Client: What surface does my nanobody cover on its target, a contact-dependent growth inhibition immunity protein from Betaproteobacteria?

Target: MTSQKLNALEQLLGSYFHQDWAEEFDSDKSAIQAIIESEPKEQLLAGAHEIDELLGSSLTSDELGEVLINKLGCYFDPATLGLTCEQWLKKVRQEFQHQH

Starting nanobody: QVQLQESGGGLVQAGGSLRLSCAASERTLDDYIFGWFRQAPGREREFLAQIVILFDFTYYAESVKDRTTISRDNAKNTVYLEMNNLNADDTGIYFCAARGLEPDDNSGEYHYWGQGTQVTVSS

Consultant: It covers a serine-rich loop and the flanking helices, where glutamates and a lysine surround hydrophobic side chains. All structures and outcomes here are inferred from computer predictions, not measured. Numbering runs sequentially along each chain, without an antibody scheme. Each round's replacements are made in the binder and compared with the baseline, the best design so far.

Client: Binder N106 hydrogen-bonds to the backbone of target L59. What about N to D at position 106?

Consultant: Predicted binding is reduced, with no reliable placement of the binder. Aspartate may lack a hydrogen-bond donor needed here.

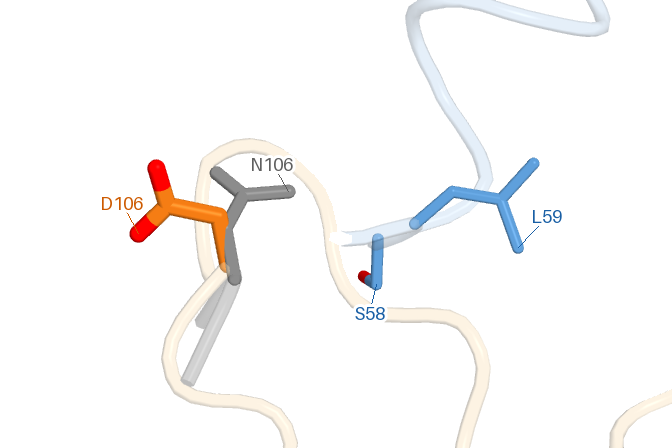
N to D at position 106 appears by target S58 and L59, with the old side chain gray, the new orange and the target blue. These views use one predicted model apiece and draw its polar contacts as dashes; the discussion ignores those that don't recur across predictions.

Client: And I to T at position 33, V to T at 52 and P to H at 103? Respectively, they graze target S57 and L59, rest against L59, and graze S58.

Consultant: A large predicted loss, leaving the pose uncertain. Added polarity beside target L59 may hurt, but no replacement is isolated.

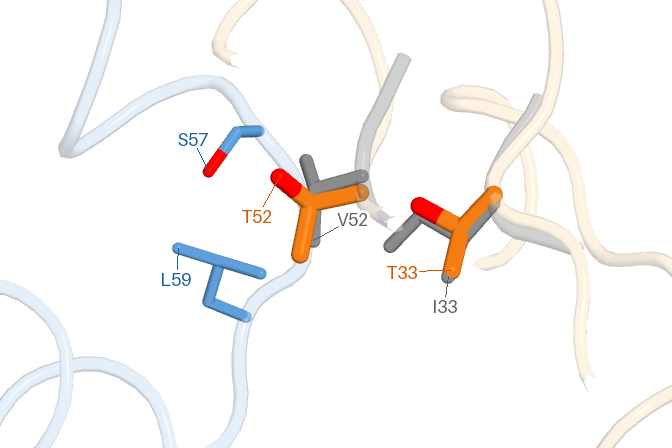
V to T at 52 and I to T at 33 are overlaid on the earlier pose by target S57 and L59.

Client: E to R at position 102? Its backbone hydrogen-bonds to target S58.

Consultant: Predicted binding is greatly improved, making this the baseline. R102 forms a salt bridge with target E53 and bonds to its backbone, suggesting that positive charge suits this acidic spot. Binder G100 and L101 gain backbone bonds to target S58, while binder F55 loses its bond to target K71.

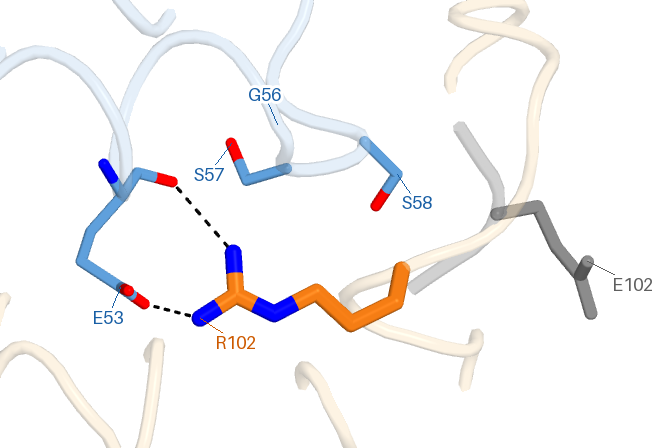
E to R at 102 is shown with target E53 and S58.

Client: F to Y at position 55 with D to N at 56? F55 touches target L6, E53, L54, S57 and L59; the D56 backbone bonds to target K71.

Consultant: The pair underperforms in silico. Y55 contacts target K5, L6 and L54 and bonds to K71 through its backbone, while N56 has no lasting contact. The hydroxyl may suit this leucine patch poorly, though either replacement could be responsible.

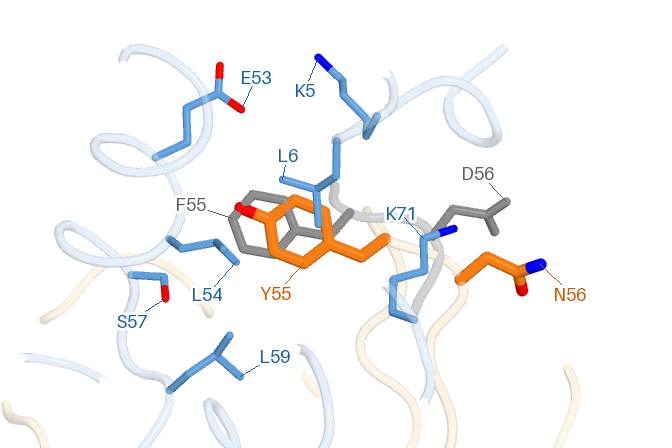
F to Y at 55 and D to N at 56 appear with target L6, L54 and K71.

Client: G to E at position 100, whose backbone bonds to target S58?

Consultant: A predicted loss. That bond survives, but binder F55 leaves target S57. The contacts offer no clear cause.

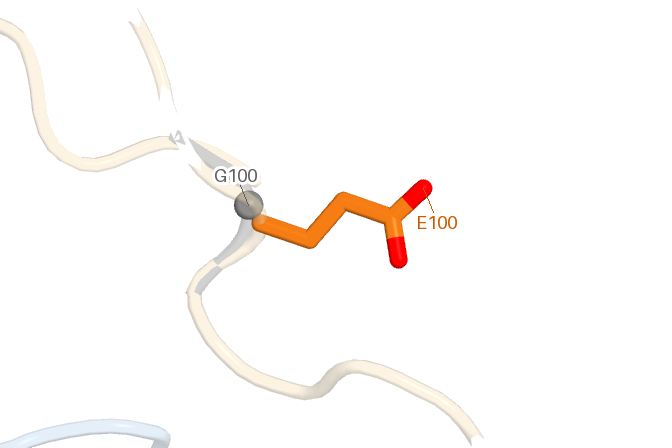
G to E at 100 appears with no target residue close enough to draw.

Client: Binder F57 lies against target E66, V67 and K71. What does F to L at position 57 do?

Consultant: It reduces predicted binding. Leucine retains only target K71, probably covering less of the helix than a ring does.

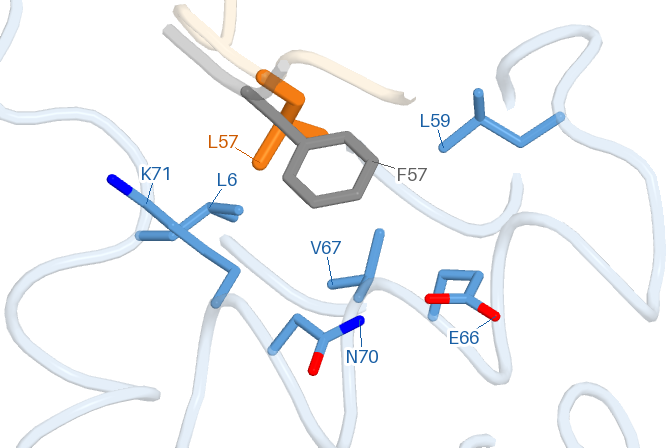
F to L at 57 is shown with target E66, V67 and K71.

Client: And F to G at position 57, against those same residues?

Consultant: Predicted binding is sharply reduced, and no dependable pose emerges. Glycine presumably forfeits the packing and loosens the loop.

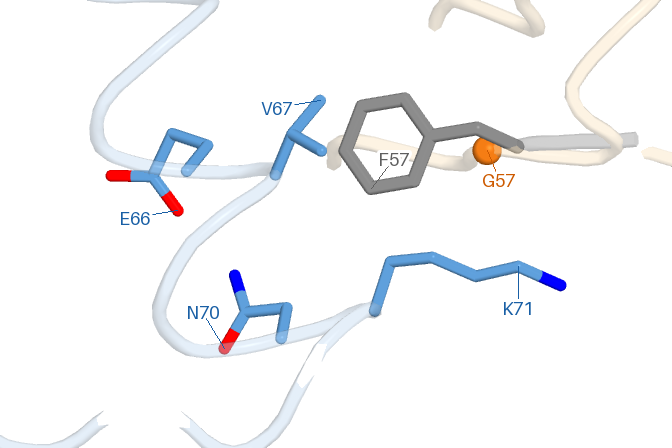
F to G at 57 appears beside target E66, V67 and K71.

Client: I to F at position 33, G to Y at 100 and L to Q at 101? I33 grazes target S58 and L59, the other two make backbone bonds to S58, and L101 leans on target S57.

Consultant: This round underperforms in silico. F33 settles against target S58 and L59, but Q101 loses target S57 and some bonding to S58, which may outweigh that.

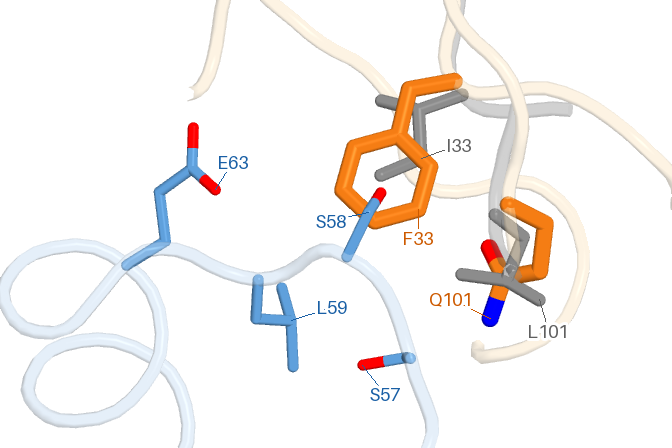
L to Q at 101 and I to F at 33 appear with target S57, S58 and L59.

Client: R to S at position 99 and G to S at 100? Both bond to target S58, and R99 forms a salt bridge with target E63.

Consultant: The predicted loss is large, with no trustworthy pose. Removing the salt bridge is a plausible cause, though not isolated.

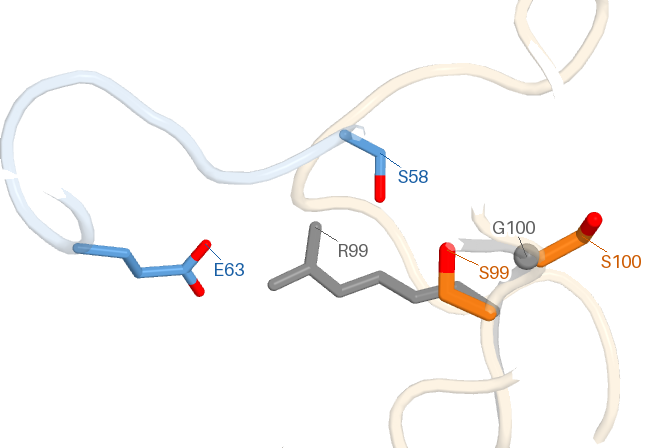
R to S at 99 and G to S at 100 are overlaid on the earlier pose by target S58 and E63.

Client: F to Y at position 57 with S to I at 107? F57 covers target E66, V67 and K71; S107 brushes target T60.

Consultant: Predicted binding is reduced. Y57 adds target N70, and I107 presses against target S58 and T60, so the contacts don't explain it.

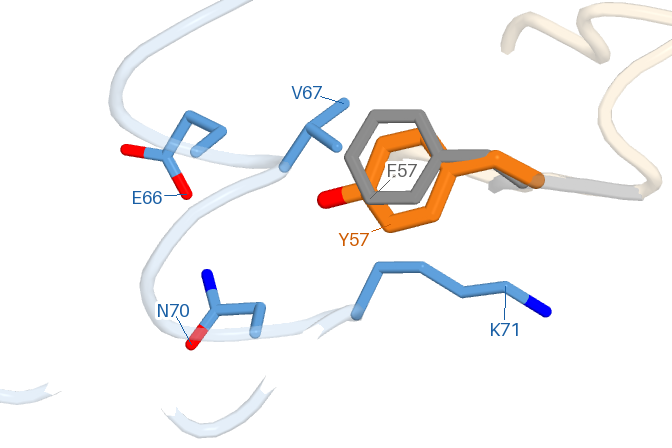
F to Y at 57 is shown with target E66, V67, N70 and K71.

Client: V to I at position 52, G to E at 100 and P to S at 103? V52 now only grazes target L59, while G100 bonds to target S58 and P103 rests against it.

Consultant: A predicted gain, and all three join the baseline. I52 packs against target L59, E100 keeps the backbone bond, and S103 skims the target loop. Binder F57 adds target N70, although binder F55 loses some packing. Since E100 alone underperforms, fuller hydrophobic contact at 52 or a freer loop at 103 may be responsible.

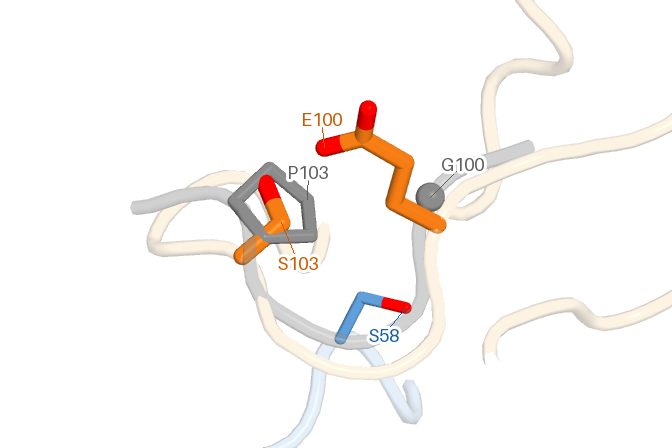
P to S at 103 and G to E at 100 appear with target S58.

Client: F to D at position 57 and E to L at 100? F57 spans target E66, V67, N70 and K71; E100 bonds to target S58.

Consultant: They underperform badly in silico. D57 retains only target V67, and L100 hardly reaches target S58. A small acid near target E66 probably contributes.

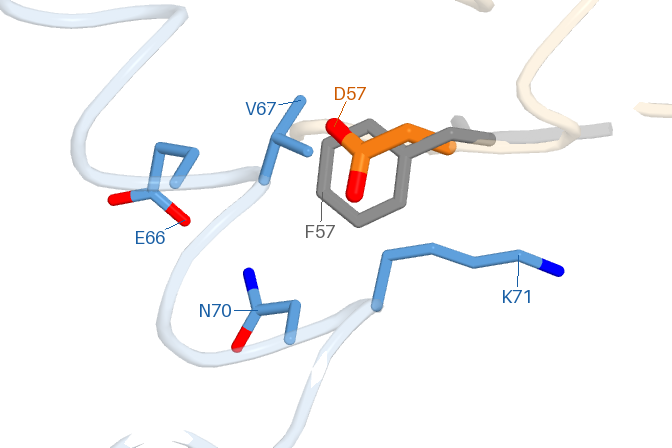
F to D at 57 is shown beside target E66 and V67.

Client: F to V at position 55, S to E at 107 and G to Q at 108? F55 contacts target L6, L54 and K71; the others brush target T60.

Consultant: A large predicted loss, without a settled pose. Valine may be too short for the leucine patch, but the other replacements could also matter.

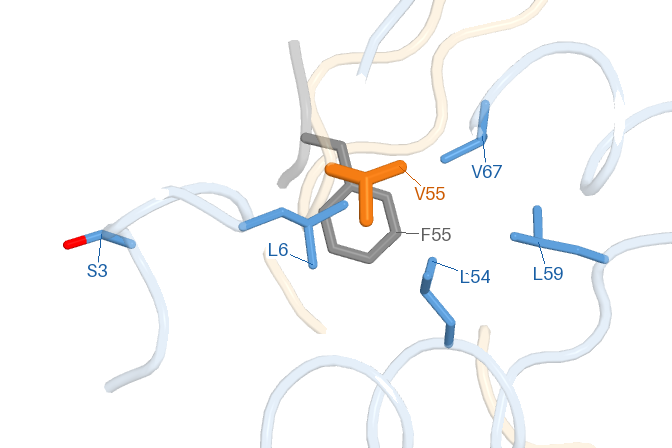
F to V at 55 appears with target L6, L54 and L59.

Client: S to L at position 103, which skims target G56, S57 and S58?

Consultant: Predicted binding is reduced. Leucine only grazes target S58, apparently finding nowhere to bury itself.

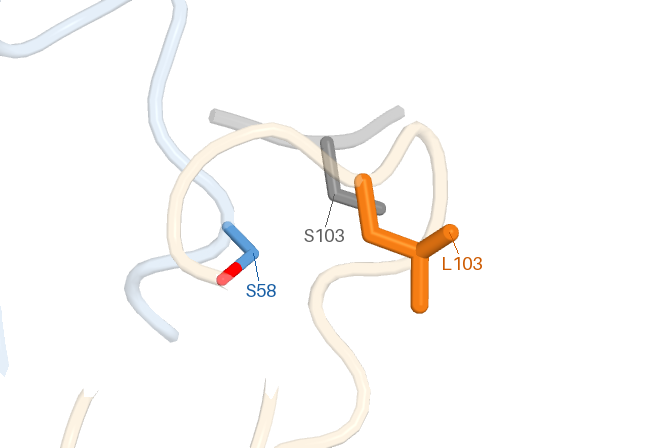
S to L at 103 is shown beside target S58.

Client: I to L at position 52, F to Y at 57 and R to Y at 99? Respectively, they engage target L59, the helix around V67, and S58 and E63.

Consultant: Predicted binding is greatly reduced, and placement becomes uncertain. Tyrosine cannot replace arginine's salt bridge, which may be part of the cause.

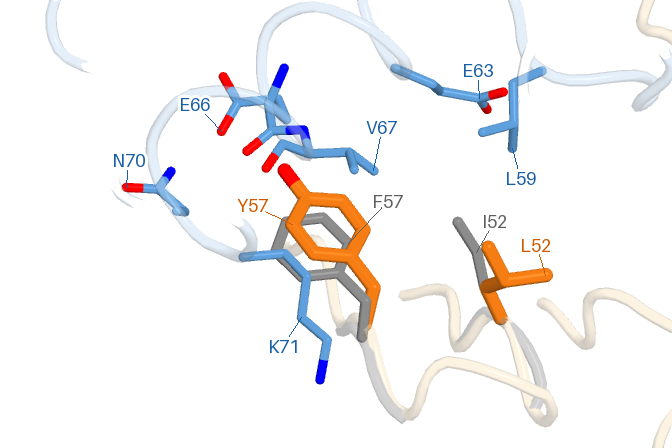
F to Y at 57 and I to L at 52 are overlaid on the earlier pose by target L59 and V67.

Client: L to V at position 54 and R to N at 99? Binder L54 grazes target K5; R99 holds target S58 and E63.

Consultant: The pair brings a large predicted loss and no reliable pose. Every round removing R99 ends this way, which implicates it without isolating it.

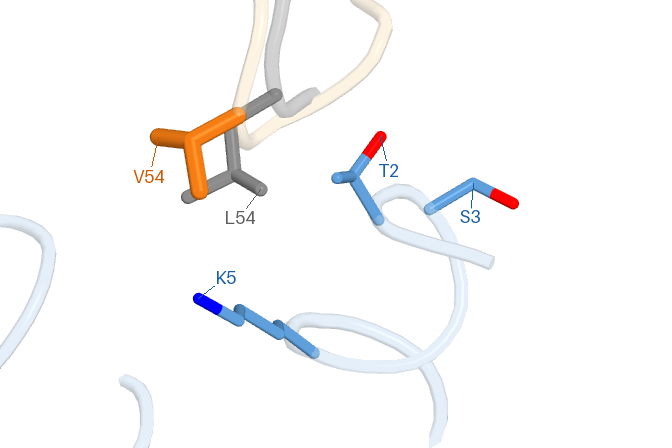
L to V at 54 appears with target T2, S3 and K5.

Client: R to E at position 102 and S to R at 103? R102 now bonds only to the backbone of target E53; S103 skims target G56 through S58.

Consultant: This underperforms in silico. E102 loses that bond and may be repelled by target E53, while R103 merely skims the same loop.

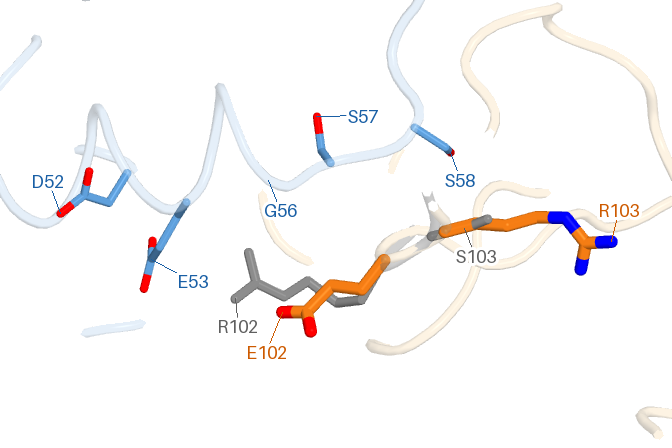
R to E at 102 and S to R at 103 appear with target E53, G56 and S58.

Client: L to V at position 54, near target K5, with F to W at 57, on target E66, V67, N70 and K71?

Consultant: A predicted loss. V54 makes only glancing contacts, and W57 gives up target E66 and N70, perhaps fitting less well. A new salt bridge from binder D56 to target K5 doesn't compensate.

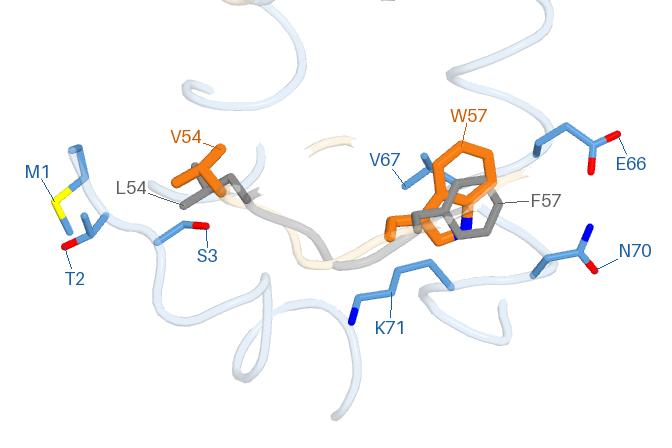
F to W at 57 and L to V at 54 appear with target S3, V67 and K71.

Client: I to P at position 53 and L to R at 54? Binder I53 has no lasting contact, and binder L54 grazes target K5.

Consultant: The pair outperforms the baseline in silico and is kept. R54 forms a salt bridge with target E53, a likely contributor; P53 still makes no steady contact but may shape the loop. Binder F55 regains target E53 and L59 while losing its K71 bond, and binder D56 meets target K5.

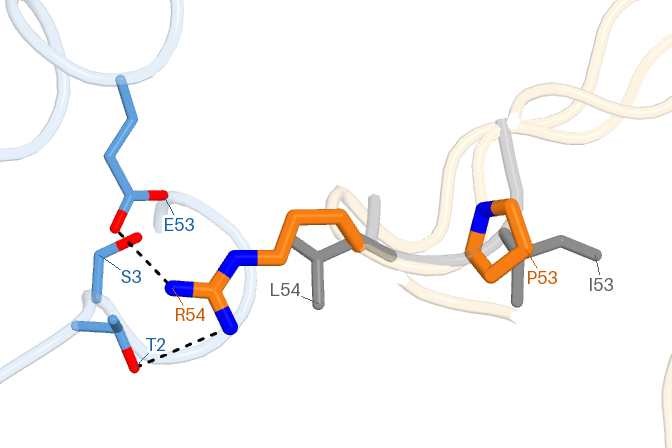
L to R at 54 and I to P at 53 appear with target T2, S3 and E53.

Client: Which design is best overall?

Consultant: That one, with predicted binding greatly improved over the start. It carries I52, P53, R54, E100, R102 and S103.

Final nanobody: QVQLQESGGGLVQAGGSLRLSCAASERTLDDYIFGWFRQAPGREREFLAQIIPRFDFTYYAESVKDRTTISRDNAKNTVYLEMNNLNADDTGIYFCAARELRSDDNSGEYHYWGQGTQVTVSS

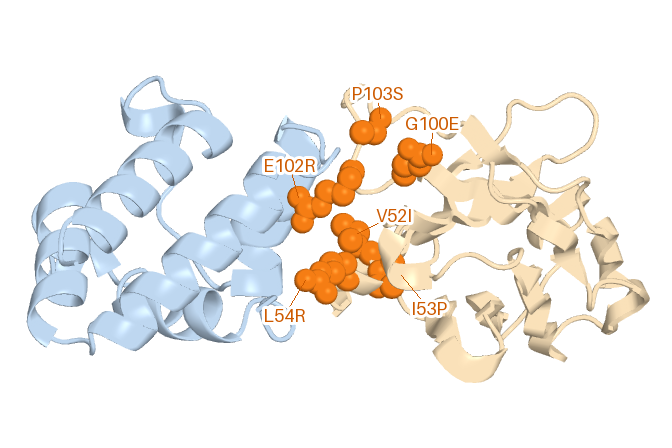
The final complex shows the target pale blue, the binder pale orange and the changed side chains as orange spheres.

Client: So what does this target want from a binder?

Consultant: In CDR2, the predictions favor phenylalanine at 55 on the target's leucines and at 57 on the helix around target V67, with a branched hydrophobic residue at 52 against target L59. Binder Q50 bonds to target E63, and binder Y59 rests on target E66.

They also favor arginines near the target's glutamates: binder R99 with E63, and binder R54 with E53. Arginine at 102 gives the clearest single gain, although its direct contact does not persist in the final model. The CDR3 backbone at 100 and 101 holds target S58.

They disfavor removing R99, shrinking or enlarging either phenylalanine, acids at 102 or 106, and leucine at 103. Several of these preferences rest on combined replacements and remain tentative.